A lysine on a short helix of the target, an isochorismatase, holds out a positive charge beside a patch of leucines and aromatic rings. Facing it is a helical minibinder of 88 residues. All structures and binding changes here are computational predictions, not laboratory observations.

Target sequence: MKSKFTVEQSCLLVIDVQGRLAEMMHQKKQLFQHISTMIEAAKLFNIPIHWFEQYPKGLGPTHADIKALLAAAQYHEKITFSACGDGDCESGFEQALRESGRQQCIVTGIEAHVCVYQTVLDLVANGFAVKVNQQAVSSRDKTNKKLALNNMQRAGAEITSTEMILFELMRTAEHPNFRQVSRLLK

Starting binder: SDPLEELLLEEGSRPEAFESIDDAQQMLATVVYVQGGDLSGLSPEERAAFEELFDYVRANEAELSPEAREAFRDARRAIERAERRRRQ

Co-folded model of the target and the binder:
Amino acid sequence: MKSKFTVEQSCLLVIDVQGRLAEMMHQKKQLFQHISTMIEAAKLFNIPIHWFEQYPKGLGPTHADIKALLAAAQYHEKITFSACGDGDCESGFEQALRESGRQQCIVTGIEAHVCVYQTVLDLVANGFAVKVNQQAVSSRDKTNKKLALNNMQRAGAEITSTEMILFELMRTAEHPNFRQVSRLLK
Amino acid sequence: SDPLEELLLEEGSRPEAFESIDDAQQMLATVVYVQGGDLSGLSPEERAAFEELFDYVRANEAELSPEAREAFRDARRAIERAERRRRQ
Repeated sequence: MKSKFTVEQSCLLVIDVQGRLAEMMHQKKQLFQHISTMIEAAKLFNIPIHWFEQYPKGLGPTHADIKALLAAAQYHEKITFSACGDGDCESGFEQALRESGRQQCIVTGIEAHVCVYQTVLDLVANGFAVKVNQQAVSSRDKTNKKLALNNMQRAGAEITSTEMILFELMRTAEHPNFRQVSRLLK
Repeated sequence: SDPLEELLLEEGSRPEAFESIDDAQQMLATVVYVQGGDLSGLSPEERAAFEELFDYVRANEAELSPEAREAFRDARRAIERAERRRRQ
């Protein structure tokens, strides 16, 4: 039985939004807007943020507009596609996640069919609840994005949107951050 | 349209348009990454643009930062590995 996510059990993943690869994404302008909104909302809720870079010596740093929002995030560098590593032992990210006690992962980033996909599959297999924000993930090509979203859902992740997950976390229009979050959604 | 084609063939991707040699190398490394090192899938125009970029970075290799130089070596090895796989 699936349940709604809570602020107290959630964390936000921002996966590999780097350099020229990020510039190649399908609907990149909307992608960056939704990732930024999710990061800003996570700050308002005091939800921890895990920030990843794939092979930054080659692919470069996180895109400047997104990196500017991540000063308080926990940084992870990787060369594996999955943020969970290549399977034989617990990654530093998985260890940090377990130590935080956060069991609900909200996923954003690129590419939906590569690093996002493999991370989501590993998280679900490891017993985490996973929601993928379809507006805040992308691939270079929309067919691969669509395939990845379908396959992640079939694997046990839930597909959500920016408004769906933010309203779910707030529960009520009387939430202390309701007006601030509403301004982010404009 | 093909995002790789747009990236490689746009005017801002010409060697003289890069702000630094490290930026040109980052472009090169991105192309190699998305291709998995296998350049055989590039169109003739894309291949010519990539070769021009590659020659530019190689000619200025001494100006690369240590990190960018390592990434250039990684890219060259990835291309070589992909070529070996095709010959098998």

Binder helix 1 lies against target Met24 and Arg140, helix 2 crosses Arg20, Leu21, Leu59 and Phe81, and helix 4 meets Tyr55 and that lysine, Lys57. Every swap is in the binder, and each design is compared with the reference, the best sequence so far.

## Design 1: Helices 2 and 4

Problem: What does Gln26His/Glu67Gln/Ala71Asp do?

Solution: It scores far below the reference, and the binder cannot be placed reliably. Originally Gln26 rests on target Leu59 and Gly60, while Glu67 and Ala71 touch target Lys57. An aspartate near a lysine looks attractive but may lack room; any of the swaps could be responsible.

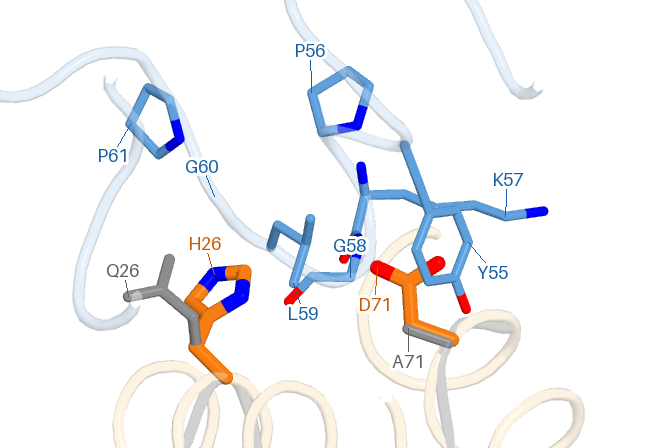
Gln26His/Ala71Asp is overlaid on the reference pose near target Lys57, Leu59 and Gly60, with old side chains gray, new ones orange and target residues blue. The close-ups each come from a single predicted structure, whose polar contacts are dashed; the text counts only contacts that most of the models share.

## Design 2: Serine, aspartate, methionine

Problem: How does Ala29Ser/Glu67Asp/Ala78Met fare?

Solution: It scores about level, so the reference stays. Ser29 still touches target Gly58, Asp67 still reaches target Lys57, and position 78 has no lasting contact either way. New salt bridges to target Arg20 and Arg140 may offset the loss of Asp74's bridge to target Lys57 and Tyr33's contact with target Leu21.

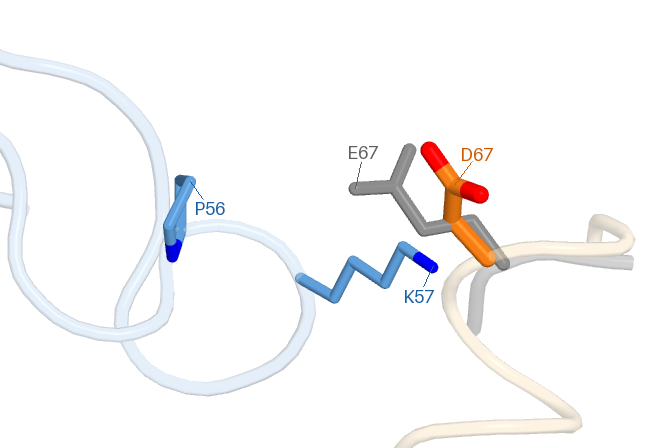
Glu67Asp is shown beside target Pro56 and Lys57.

## Design 3: Valine at 33

Problem: Is Tyr33Val/Glu67Asp expected to help or hurt?

Solution: It is expected to hurt. Tyr33 lies against target Leu21, Leu59 and Phe81, whereas valine reaches only Tyr55 and Leu59. Asp67 keeps its contact with target Lys57 and featured in a neutral design, so the missing ring is the likelier cause.

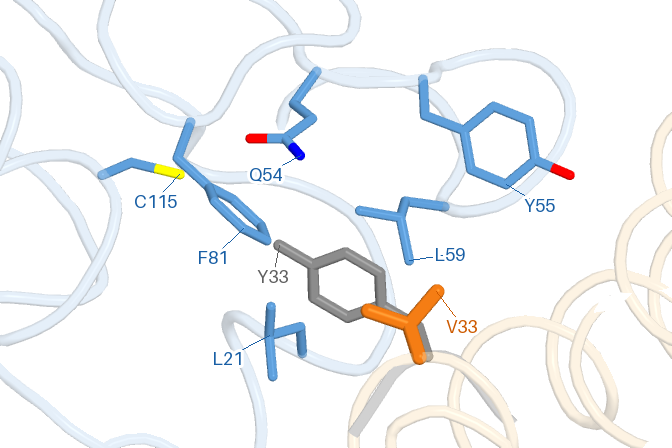
Tyr33Val appears among target Leu21, Tyr55, Leu59 and Phe81.

## Design 4: A loop and helix 2

Problem: What follows from Phe18Thr/Asp23Ser/Gln26Leu?

Solution: The modelled interface deteriorates sharply, leaving no trustworthy arrangement. In the reference, loop residue Phe18 grazes target Arg20, Asp23 forms a salt bridge with it, and Gln26 meets target Leu59 and Gly60. Losing a charge and an amide here may be costly, but the swaps cannot be separated.

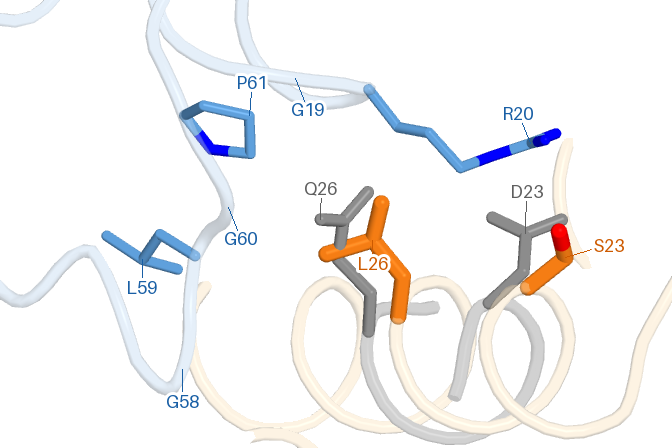
Asp23Ser/Gln26Leu is drawn with target Arg20, Leu59 and Gly60.

## Design 5: Helices 2 and 3

Problem: Where does Met27Leu/Tyr33Val/Ala62Gly land?

Solution: It scores far below the reference, with its placement uncertain. The swaps alter Met27, which leans on target Arg20, and again remove the ring at 33. Ala62 has no steady partner on the target, but glycine can loosen a helix and may compound the damage.

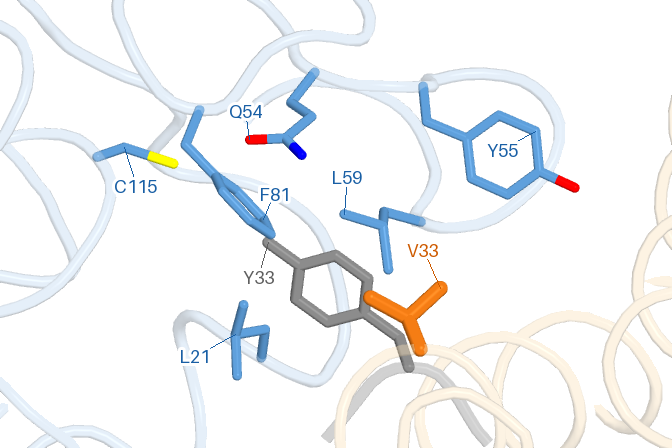
Target Leu21, Leu59 and Phe81 are shown around Tyr33Val.

## Design 6: Proline at 33

Problem: What about Tyr33Pro alone?

Solution: It is predicted to be severely damaging, and no dependable complex emerges. Proline cannot span target Leu21, Leu59 and Phe81 as tyrosine does. It also lacks the backbone hydrogen that helical hydrogen bonds need, so it probably distorts helix 2.

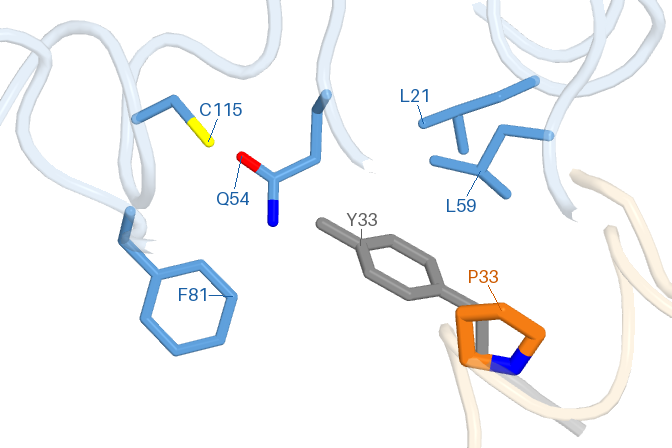
Tyr33Pro is overlaid on the reference pose near target Leu21, Leu59 and Phe81.

## Design 7: Isoleucine at 33

Problem: How does Tyr33Ile compare?

Solution: It scores below the reference. Like valine, isoleucine touches target Tyr55 and Leu59 but misses Leu21 and Phe81. A hydrophobic side chain apparently needs the reach and flat face of a ring to fill this patch.

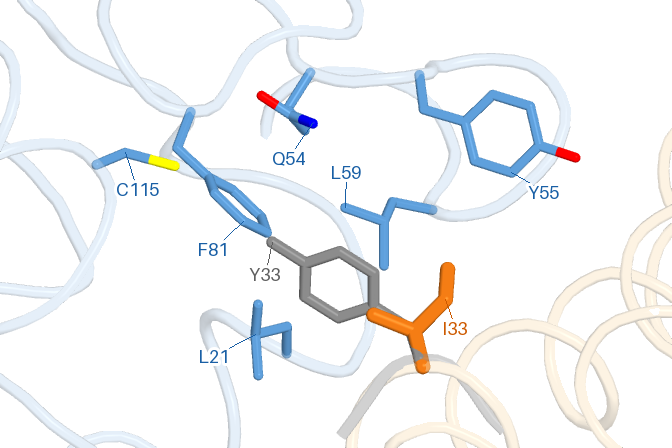
Tyr33Ile is shown with target Leu21, Tyr55, Leu59 and Phe81.

## Design 8: Tryptophan at 27

Problem: What is the effect of Met27Trp?

Solution: This swap is expected to hurt. Both side chains lie against target Arg20, so the contacts do not explain the difference. Tryptophan can stack on arginine, but its rigid bulk may fit less well than flexible methionine.

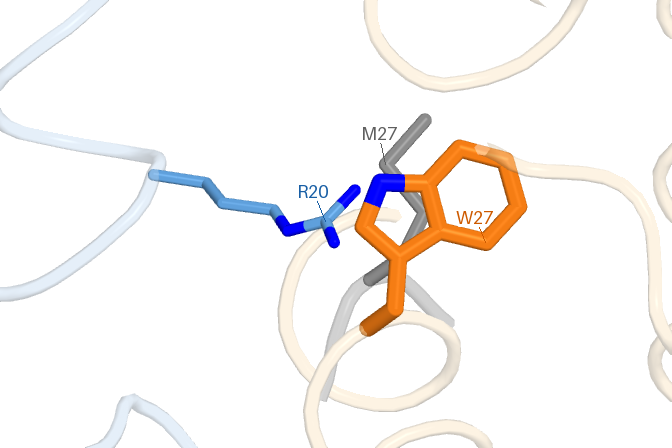
Met27Trp appears next to target Arg20.

## Design 9: Leucine and shorter acids

Problem: What comes of Met27Leu/Glu51Asp/Glu67Asp?

Solution: It is predicted to be tolerated, with no real gain, and is not kept. Leu27 only brushes target Arg20, Asp67 stays on target Lys57, and position 51 remains off the interface. Val34 gains target Met24, while Tyr33 loses target Phe81, and target Lys57 loses its contact with Ala71 and bridge to Asp74. Individual contacts evidently do not decide every outcome.

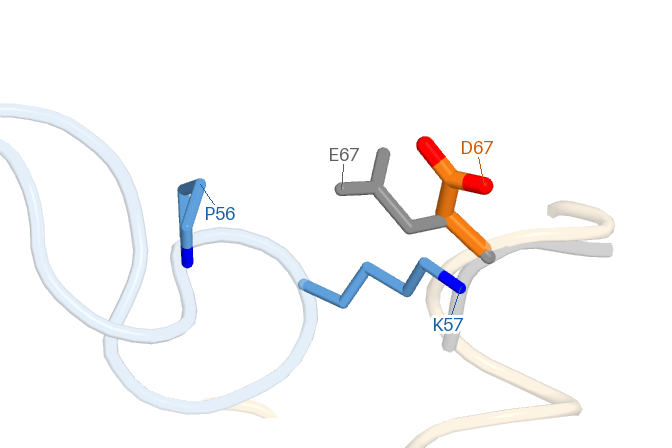
Target Pro56 and Lys57 are drawn with Glu67Asp.

## Design 10: Tyrosine at 74

Problem: Which way does Asp74Tyr move things?

Solution: The modelled interface deteriorates. Aspartate touches and hydrogen-bonds to target Tyr55 and pairs with Lys57; tyrosine keeps only the packing against Tyr55. Binder Glu70 and Ala71 also stop resting on the lysine, suggesting that a compact acid suits this corner better than a neutral ring.

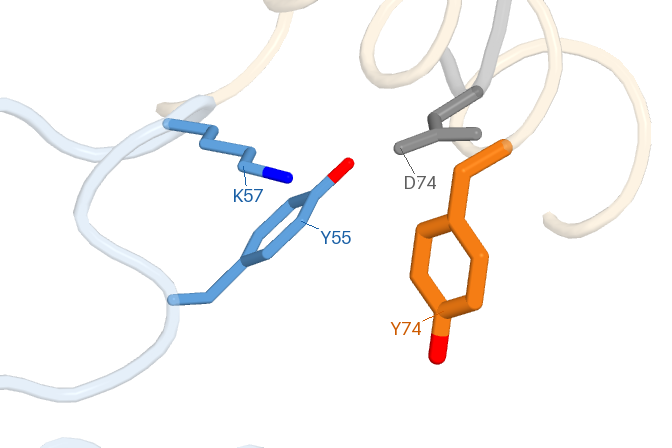
Asp74Tyr is shown by target Tyr55 and Lys57.

## Design 11: Leucine at 71

Problem: What happens with Ala71Leu?

Solution: It scores far below the reference, and the binder's position becomes doubtful. Alanine's methyl group sits against target Lys57, probably with no space for more. Crowding would also fit design 1, which put aspartate here.

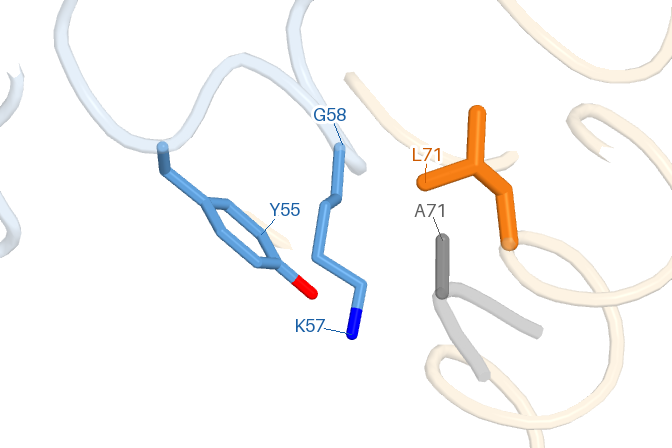
Ala71Leu appears with target Tyr55, Lys57 and Gly58.

## Design 12: Helices 1 and 2

Problem: How does Leu7Ala/Tyr33Phe fare?

Solution: The modelled interface improves, and this becomes the reference. Ala7 gives up most of leucine's contact with target Met24. Phe33 keeps target Leu59 and Phe81 and trades Leu21 for Gln54. Elsewhere, Asp2 forms a salt bridge with target Arg140, Glu11 forms one with target Arg20, and Phe18 settles against Arg20 too. A ring without a hydroxyl may suit the hydrophobic patch, or alanine may let helix 1 shift; neither swap is tested alone.

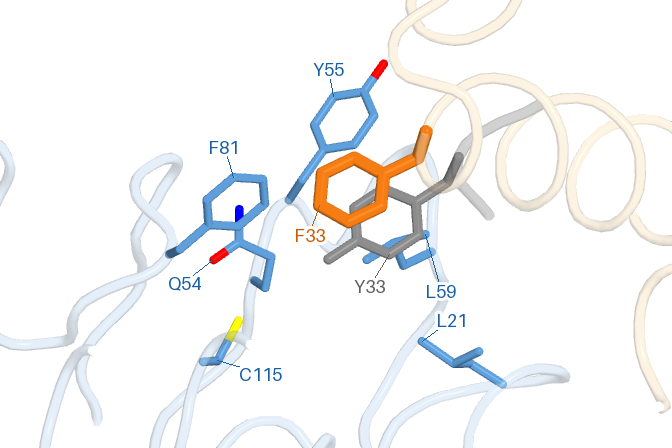
Tyr33Phe is drawn among target Leu21, Gln54, Leu59 and Phe81.

## Design 13: Helices 1 and 4

Problem: Is Glu11Asp/Ala71Ile expected to help or hurt?

Solution: It is expected to hurt badly, with no credible fit to the target. Shortening Glu11 may break its salt bridge to target Arg20, and isoleucine adds bulk where alanine meets target Lys57. Design 11 casts suspicion on position 71, though both swaps may contribute.

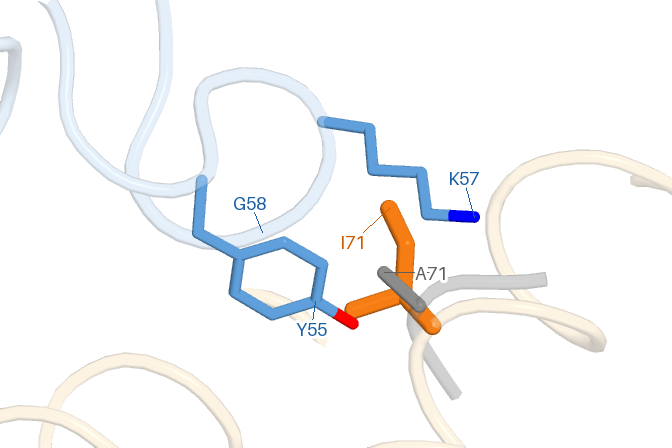
Ala71Ile is shown near target Tyr55, Lys57 and Gly58.

## Design 14: Added rings

Problem: What does Pro3Trp/Ala7Trp/Thr30Phe bring?

Solution: It is predicted to be highly damaging, and the complex is no longer well defined. In the reference, Pro3 touches target Met24 and Arg140, Ala7 skims that methionine, and Thr30 meets target Leu59. The large rings may hold the surfaces apart, but no single one can be blamed.

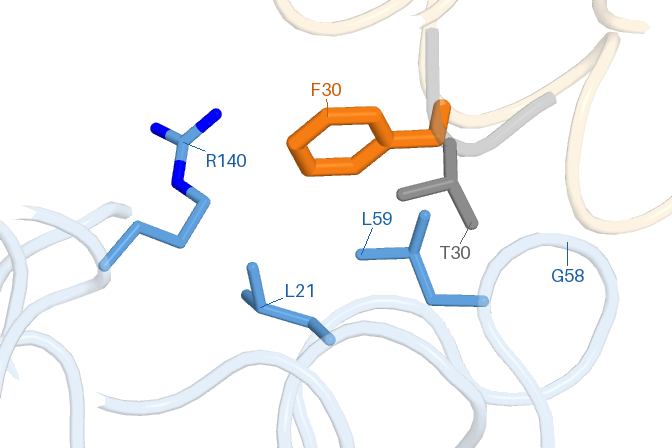
Thr30Phe appears with target Leu21, Gly58, Leu59 and Arg140.

## Design 15: Threonine at 52

Problem: What is the effect of Glu52Thr, on helix 3?

Solution: It scores above the reference and is carried forward. Neither residue makes lasting contact with the target, and target Arg20 actually loses Phe18's packing, Asp23's salt bridge and a hydrogen bond from Gln26 to its backbone. The contacts do not explain the gain, which may arise within the binder.

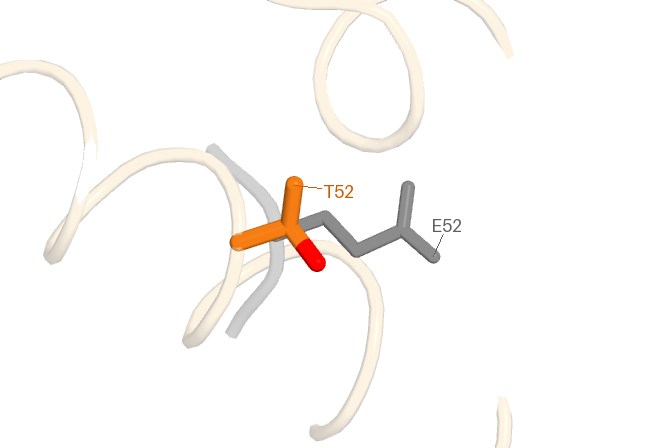
Glu52Thr is shown with no target residue near enough to draw.

## Design 16: Helices 1, 3 and 4

Problem: Where does Glu5Leu/Arg58Glu/Ala78Met land?

Solution: It is predicted to be advantageous and becomes the reference. None of these positions steadily touches the target before or after, although Val34 gains contact with target Leu21. A change in the binder's own packing or charge is plausible, but the credit cannot be divided.

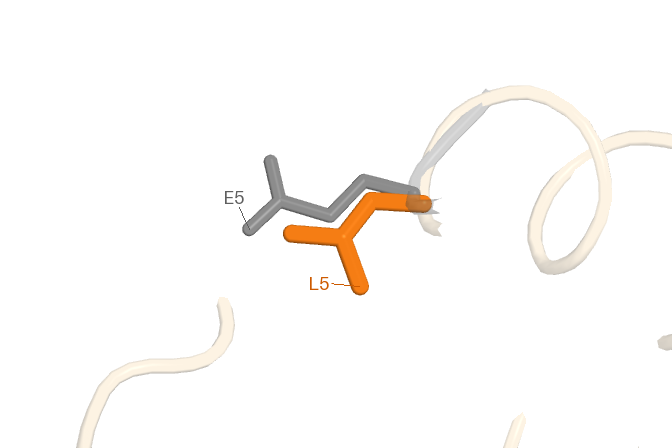
Glu5Leu is drawn without target residues, as none lies close enough.

## What the target wants

Design 16 is the best overall and scores far above the start, carrying Glu5Leu/Leu7Ala/Tyr33Phe/Glu52Thr/Arg58Glu/Ala78Met.

Final binder: SDPLLEALLEEGSRPEAFESIDDAQQMLATVVFVQGGDLSGLSPEERAAFETLFDYVEANEAELSPEAREAFRDARRMIERAERRRRQ

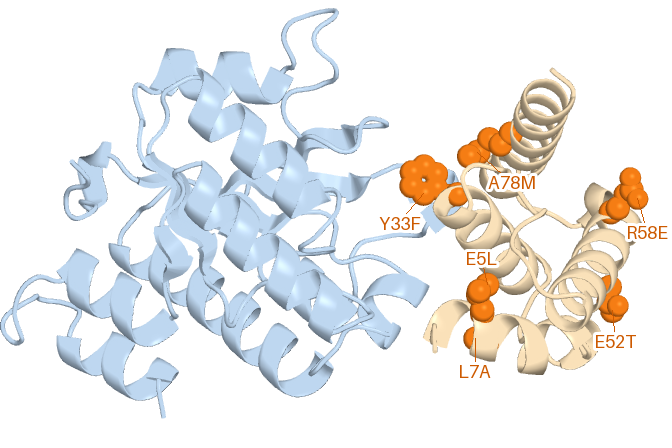
The whole final complex shows the target in pale blue, the binder in pale orange, and side chains that differ from the start as orange spheres.

The predictions favor an aromatic ring at binder position 33, where phenylalanine meets target Gln54, Tyr55, Leu59 and Phe81. Alongside it, binder Gln26, Ala29, Thr30 and Val34 cover target Leu21 and the stretch from Gly58 to Gly60 with modestly sized side chains.

Around target Lys57, they favor a tiny residue among acids: Ala71, flanked by Glu70, either glutamate or aspartate at 67, and Asp74, which also hydrogen-bonds to target Tyr55. At the other edge, the best design pairs Asp2 with target Arg140 and Glu11 with target Arg20, while Pro3 and Leu4 cover target Met24. Positions outside the interface can also improve predicted binding.

The predictions argue against valine, isoleucine or proline at 33, added bulk at 71, tryptophan at 27 and tyrosine at 74. They also disfavor loading positions 3, 7 and 30 with rings together, and both combinations that replace Gln26.